The starting design is a nanobody set against the Doc toxin (death on curing protein) from Sphingomonadaceae, gripping it with both its CDR loops and its framework.

Target sequence: MRIVQWTDPAKADLARIDEDLAAADTDYADRVGAAAIASGRFLADWLGAGPPIDADPTVHKWPVKATPYLLLYRVIDDTPHILRVRHAHEDWASDF

Starting nanobody: EVQLVESGGGLVQAGGSLRLSCVASGIDISLHEVAWYRQPPGNERDWVATIKGDRTAYADSVKGRFTVSRDNAKNTLYLQMNSLEPEDTATYYCWDFKDRIWGQGTLVTVSS

Predicted structure:
């Protein structure tokens, strides 16, 4: 089984996104959550698929498939650590 | 010093084929996770495909049309692009994750 480490901030991001989306469309909220988890598992196999971000070259970004969200992650001991889940159009770079 | 040099780009008609090369120096490319990215005009770089050892992965938009391969004797990565569409027009880059090195890029233009 592939290992992905979800940080507490990343888990909180997912919970907030699910709550916000589920208010309007619970099926879409579920698909976004599933896509985020699947994207993390993809990164466990393909650690370098996401390009580094300008603000911190140890942090990489990777799009959550078919959604406007990004995973922000770092590779530690050959394991992706998901740091944040953010909307691509937010000012997520300022947090780094 | 680690370098990646892409080549093989050019103008091709829709439906056509093209093979890109990424020649590595300063590393043994077979031991590295290396990806192809592309940057359409006016847009960010998008992931295309990655090779790591004997395993490969592809973006959905290119699956079945593009094939990544490696020639270890030439220390070269290839991207075979078939059934090209105008939407494939971009500058194509190879990327070495371990060394965090991009190549200079090679332009592919697909005309209708």

All structures and effects on binding described here are a model's predictions, with nothing measured at the bench. Residues are numbered sequentially along each chain, not by an antibody scheme.

The nanobody sits over a target loop running from W46 to P52. In CDR1, E33 hydrogen-bonds to the backbone of target L47 and G48. In CDR2, T50, K52, R55 and A57 surround target W46. In CDR3, W95 rests on target P52, while F97 and R100 reach target H60. The framework lays Y37 and W102 against target P51 and W47 against target F42, A49 and W62. Salt bridges join binder E44, R55 and D60 to target K61, D45 and K65, respectively.

Round 1 tries I29L in CDR1, and computed binding stays about the same. Neither isomer makes a lasting contact with the target, so the interface has little to gain or lose. The starting design stays.

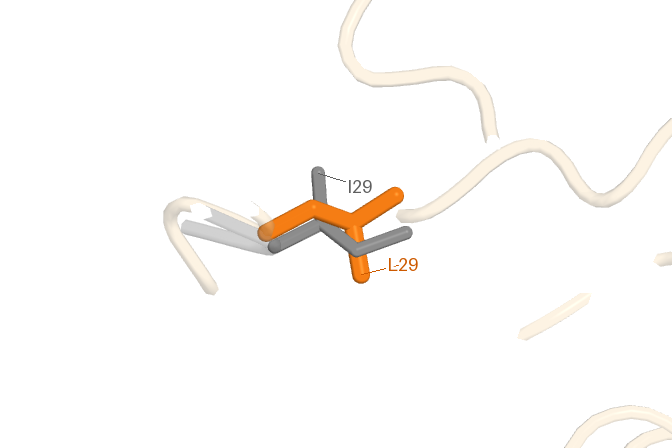
I29L, with the old side chain gray and the new one orange; target residues, blue in close-ups, are too distant to appear here. Dashes in these pictures mark polar contacts in a single prediction; some don't hold up in repeat predictions, and the text doesn't count them.

Round 2 makes the change E33Q, and the nanobody is predicted to bind far worse. The glutamate lies against target W46 and bonds to the backbone of L47 and G48; with glutamine, the model finds no reliable placement. The two side chains are nearly the same size, which suggests that the charged carboxylate matters, as a strong acceptor for backbone NH groups. E33 stays.

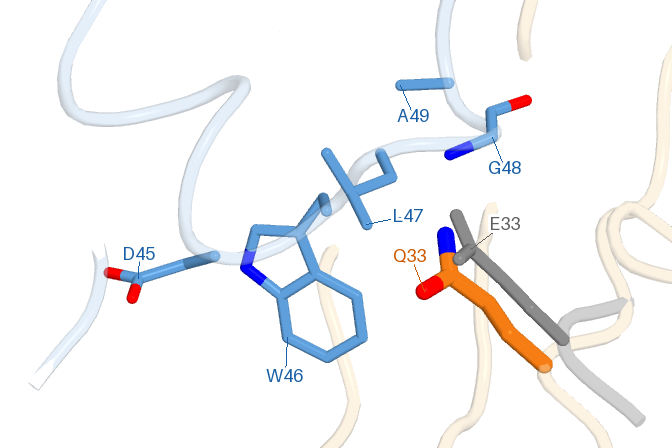
E33Q beside the target stretch from D45 to A49.

Round 3 combines A57P with F97L, for a large predicted loss. Binder A57 touches target F42 and W46, and binder F97 spans target L47, G48, H60 and V75. The variant's position is uncertain, so we cannot blame either change alone. The pair is set aside.

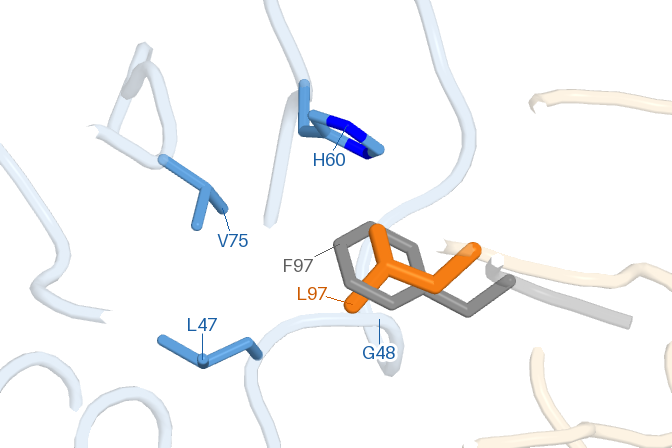
F97L among target L47, G48, H60 and V75.

Round 4 changes CDR3 with F97L, D99S and R100Y, and the modelled interaction gets stronger. Leucine keeps only the contact with target L47, and position 99 has no stable partner before or after. Tyrosine gives up arginine's hydrogen bond to the backbone of target P57, but keeps one to target H60 and also lies against that residue.

Elsewhere, binder W95 gains contact with target G48 and H60, while binder A57 leaves target F42. Better aromatic packing around the histidine may explain the gain, though no single change can claim it. All three are carried forward as the best design so far.

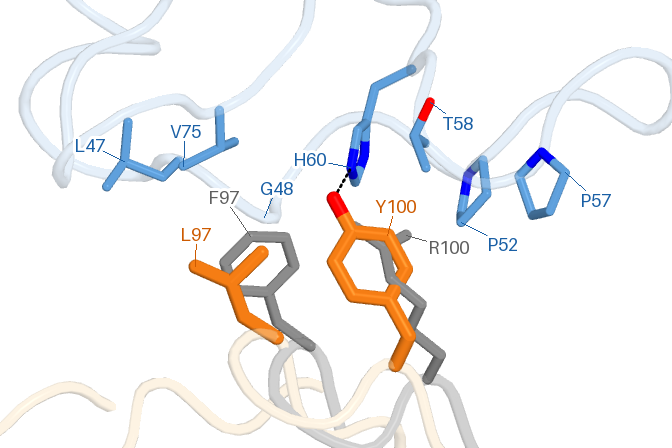
F97L and R100Y with target L47, G48, P52, P57 and H60.

Round 5 pairs T56V with W95H, and computed binding goes down sharply. Binder T56 only grazes target W46, whereas binder W95 covers target G48 and H60. Shrinking that broad ring is a plausible cause, but the variant has no dependable structure and the two changes are not separated. Neither is kept.

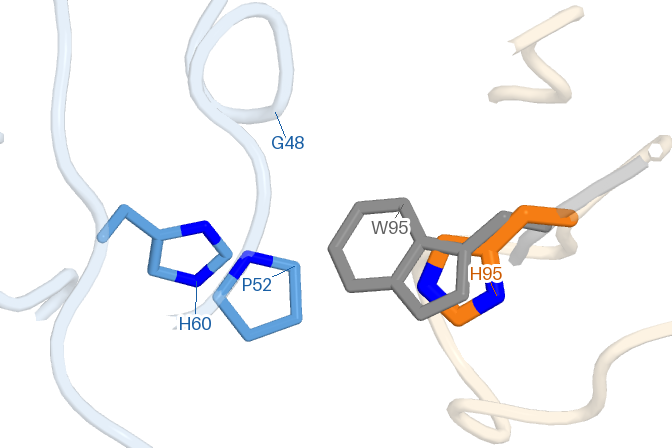
W95H near target G48, P52 and H60.

In round 6, K52S, R55L and A57D together are predicted to be very damaging. Binder K52, although near the like charge of target R2, bonds to the backbone of target D45. Binder R55 forms a salt bridge with that aspartate and joins A57 against target W46. The model cannot place the variant securely. Removing two positive charges and adding a negative one near an acidic residue may be the trouble, and all three changes are dropped.

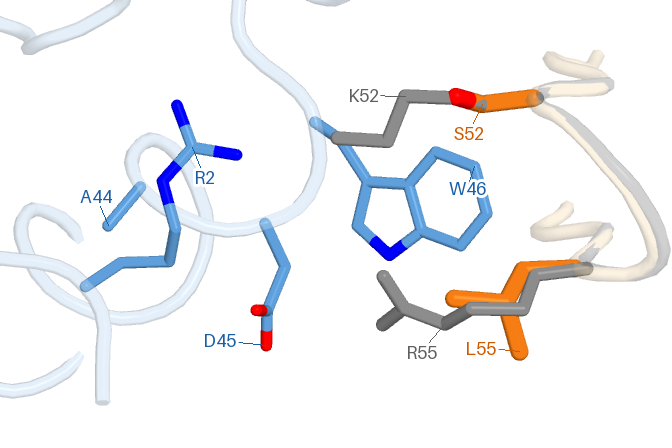
R55L and K52S, overlaid on the earlier pose, with target R2, D45 and W46.

Round 7 tests A57I with Y100S, and the pair is predicted to be tolerated, without a gain. Isoleucine reaches target F42 as well as W46, while serine loses tyrosine's hold on target H60. Binder K52 gains a salt bridge to target D45, and binder Y37 trades a backbone bond at target A49 for contact with P52. These shifts may cancel out. The round 4 design remains the best so far.

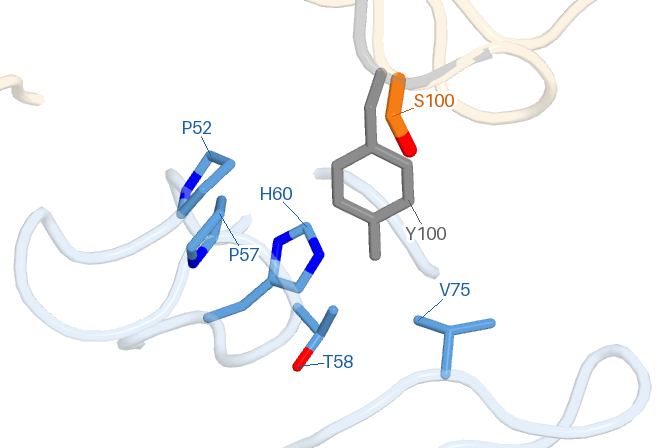
Y100S with target P52, P57, T58 and H60.

Round 8 brings L97T and Y100N, leaving the modelled interaction about as strong. Threonine touches target G48 instead of L47, and asparagine touches target P52 instead of H60. Binder E33 and Y37 lose some backbone hydrogen bonds, while R55 gains one to target D45 and A57 regains target F42. These CDR3 positions apparently allow more than one arrangement, but neither change is adopted.

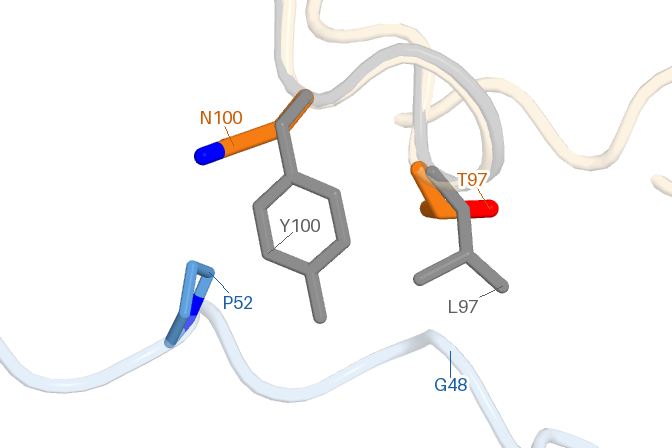
Y100N and L97T near target G48 and P52, with the old binder overlaid on the new pose.

Round 9 introduces K52L, T56M and L97I, and the result is predicted to bind much worse. Leucine cannot supply lysine's side-chain bond to target D45, methionine adds bulk near target W46, and isoleucine alters the branching beside target L47. With no trustworthy placement, any of these could be responsible. All are discarded.

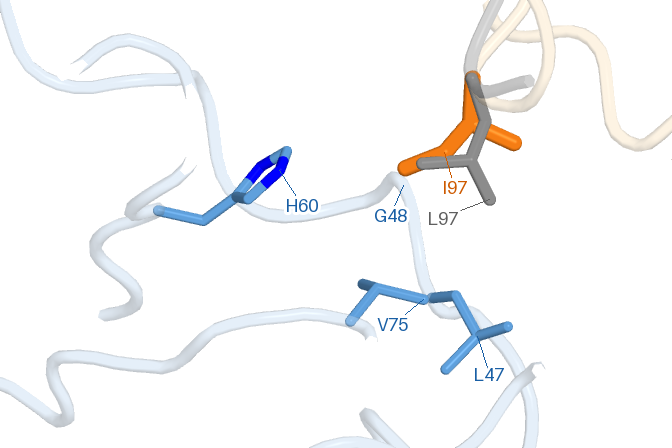
L97I beside target L47, G48, H60 and V75.

Round 10 tries L97M alone, and computed binding goes down. Methionine touches target G48 as well as L47, so the contacts do not explain the loss. One possibility is the cost of holding a more flexible side chain still. Leucine stays.

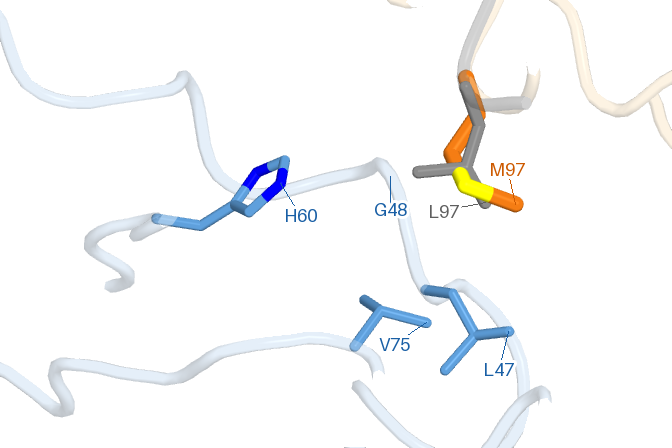
L97M with target L47, G48, H60 and V75.

Round 11 combines R55K, A57H and Y100W, and the modelled interaction gets far weaker. The old residues engage target D45, W46 and H60; the new ones cannot be located with confidence. Lysine preserves charge and tryptophan aromatic character, but both alter hydrogen-bond geometry, and histidine may crowd target W46. The cause is unresolved, and none is kept.

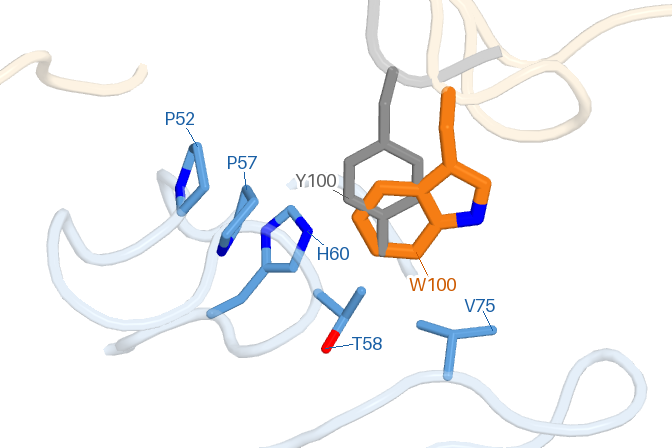
Y100W near target P52, P57, T58 and H60.

Round 12 makes A57P alone, which is predicted to be advantageous. Proline rests on target W46, as alanine does. Binder Y37 and R45 gain contact with target P52 and P51, respectively, while Y37 loses its bond to target A49, and binder K52 and R55 lose their polar links to target D45. Proline may help by stiffening CDR2 or subtly reseating the nanobody. It joins the best design so far.

Compare round 3, where A57P and F97L together give a large predicted loss. This design differs from that one only by D99S and R100Y, so the effect of a change can depend on the surrounding sequence.

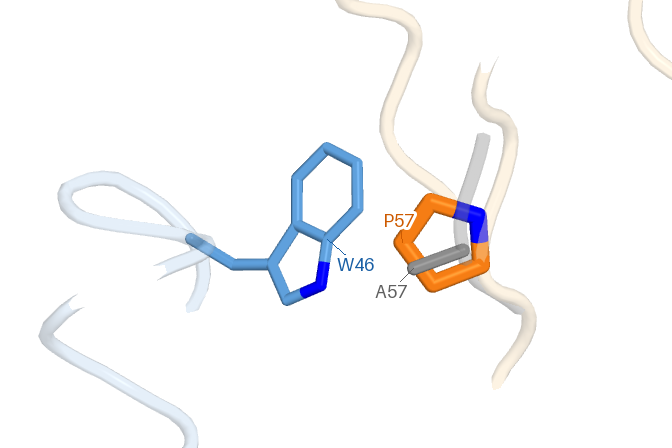
A57P against target W46.

Round 13 tries E33T, R55Y and P57N, for a heavy predicted loss. All three original residues touch target W46, and the variant has no settled position. Threonine is neutral and probably too short to replace glutamate's backbone bonds, although the other changes may contribute. The set is rejected.

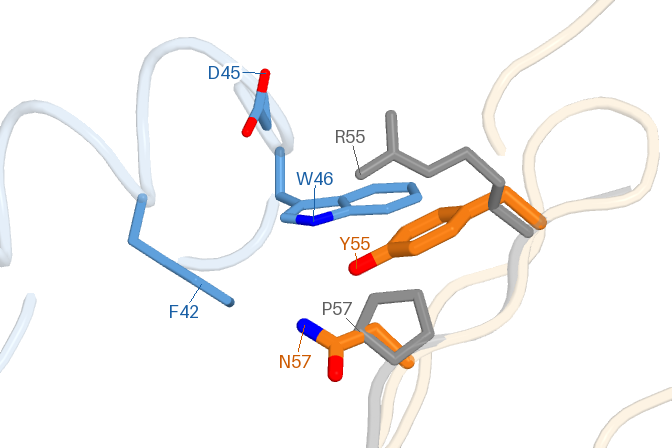
R55Y and P57N, overlaid on the earlier pose, with target F42, D45 and W46.

Round 14 pairs I29L with T50S, and computed binding goes up. Position 29 still has no regular partner. Serine keeps threonine's contact with target W46, and binder K52 recovers its bond to the backbone of target D45. Losing a methyl group may let CDR2 fit more closely. Round 1 makes T50S the likelier contributor, but it tests I29L in a different background. Both changes enter the best design so far.

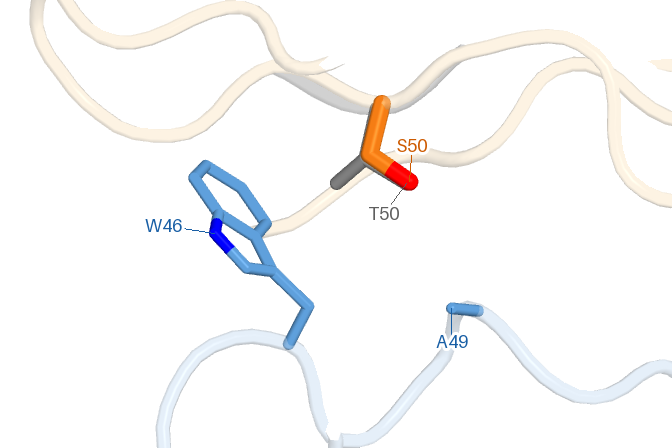
T50S beside target W46 and A49.

In round 15, E33I is predicted to be severely damaging. Isoleucine could in principle lie against target W46, but its side chain cannot hydrogen-bond to the backbone of L47 and G48. No convincing complex emerges, suggesting that hydrophobic contact alone is insufficient here. Glutamate is retained.

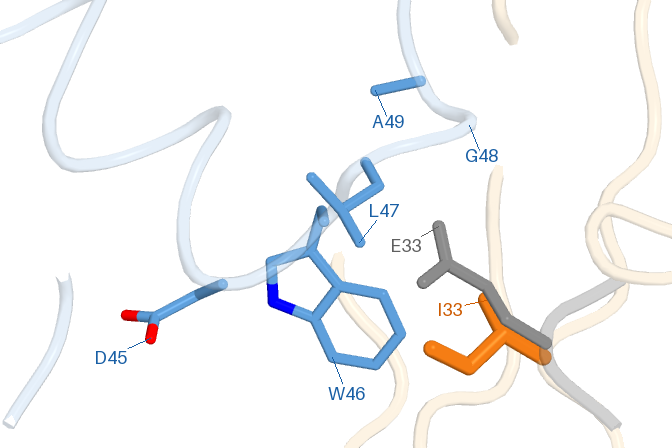
E33I, overlaid on the earlier pose, beside target D45 to A49.

Round 16 makes L97S, and the modelled interaction gets much weaker. Leucine leans on target L47, whereas the serine variant cannot be placed reliably. Serine probably offers too little nonpolar surface; threonine, tolerated alongside Y100N in round 8, at least has a methyl group. L97 stays.

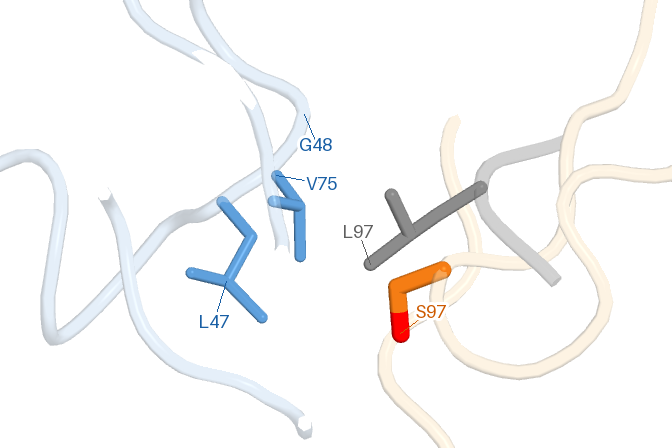
L97S near target L47, G48 and V75.

Round 17 tests E33H, and the nanobody is predicted to bind far worse. Its position on the target becomes uncertain. Histidine can form hydrogen bonds but, like glutamine, lacks the negative charge that seems to suit the backbone of target L47 and G48. The change is dropped.

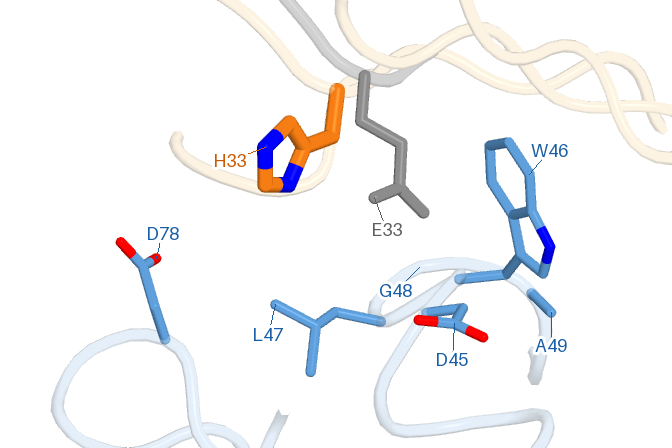
E33H with target D45 to A49 and D78.

Round 18 brings R55K, P57Y and L97F, and computed binding goes down steeply. Binder R55 and P57 flank target W46, and binder L97 meets target L47. Two added rings might crowd the interface, but phenylalanine fits at 97 in the starting design, and there is no reliable structure to settle the question. None is adopted.

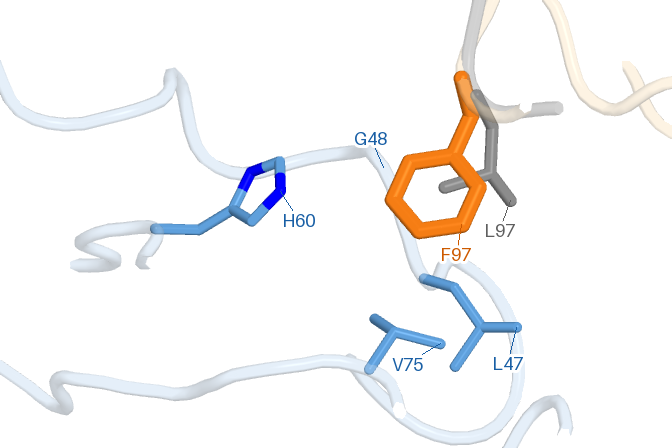
L97F among target L47, G48, H60 and V75.

The best design overall comes from round 14. It carries I29L, T50S, A57P, F97L, D99S and R100Y, has a confidently modelled interface, and is predicted to bind far better than the start.

Final nanobody: EVQLVESGGGLVQAGGSLRLSCVASGIDLSLHEVAWYRQPPGNERDWVASIKGDRTPYADSVKGRFTVSRDNAKNTLYLQMNSLEPEDTATYYCWDLKSYIWGQGTLVTVSS

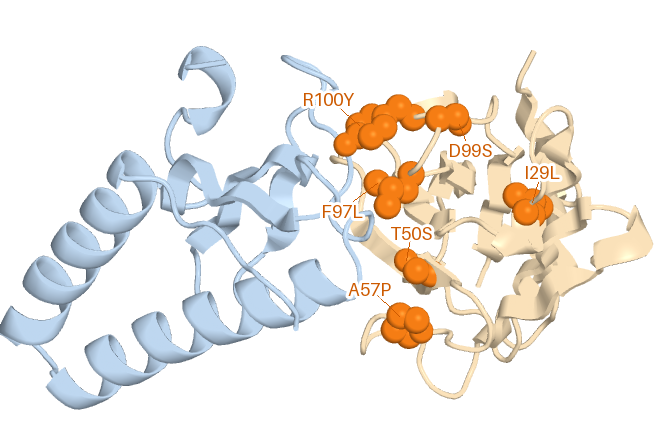
The final complex, with the target pale blue, the binder pale orange and side chains that differ from the start as orange spheres.

Against this target, the predictions favor a binder that hydrogen-bonds to the loop backbone and packs around W46 and H60. The clearest preference is glutamate at binder position 33. Around target W46, they favor small serine at 50 and compact proline at 57, with K52 and R55 retained near the acidic target D45. In CDR3, they favor tryptophan at 95 and medium-sized, nonpolar leucine at 97. Tyrosine at 100 suits target H60, although smaller polar residues are tolerated there alongside other changes.

The framework supplies aromatic packing through Y37, W47 and W102, and salt bridges through E44, R45 and D60, though no round tests alternatives. The predictions argue against replacing E33, putting serine or methionine at 97, or changing several CDR2 residues at once.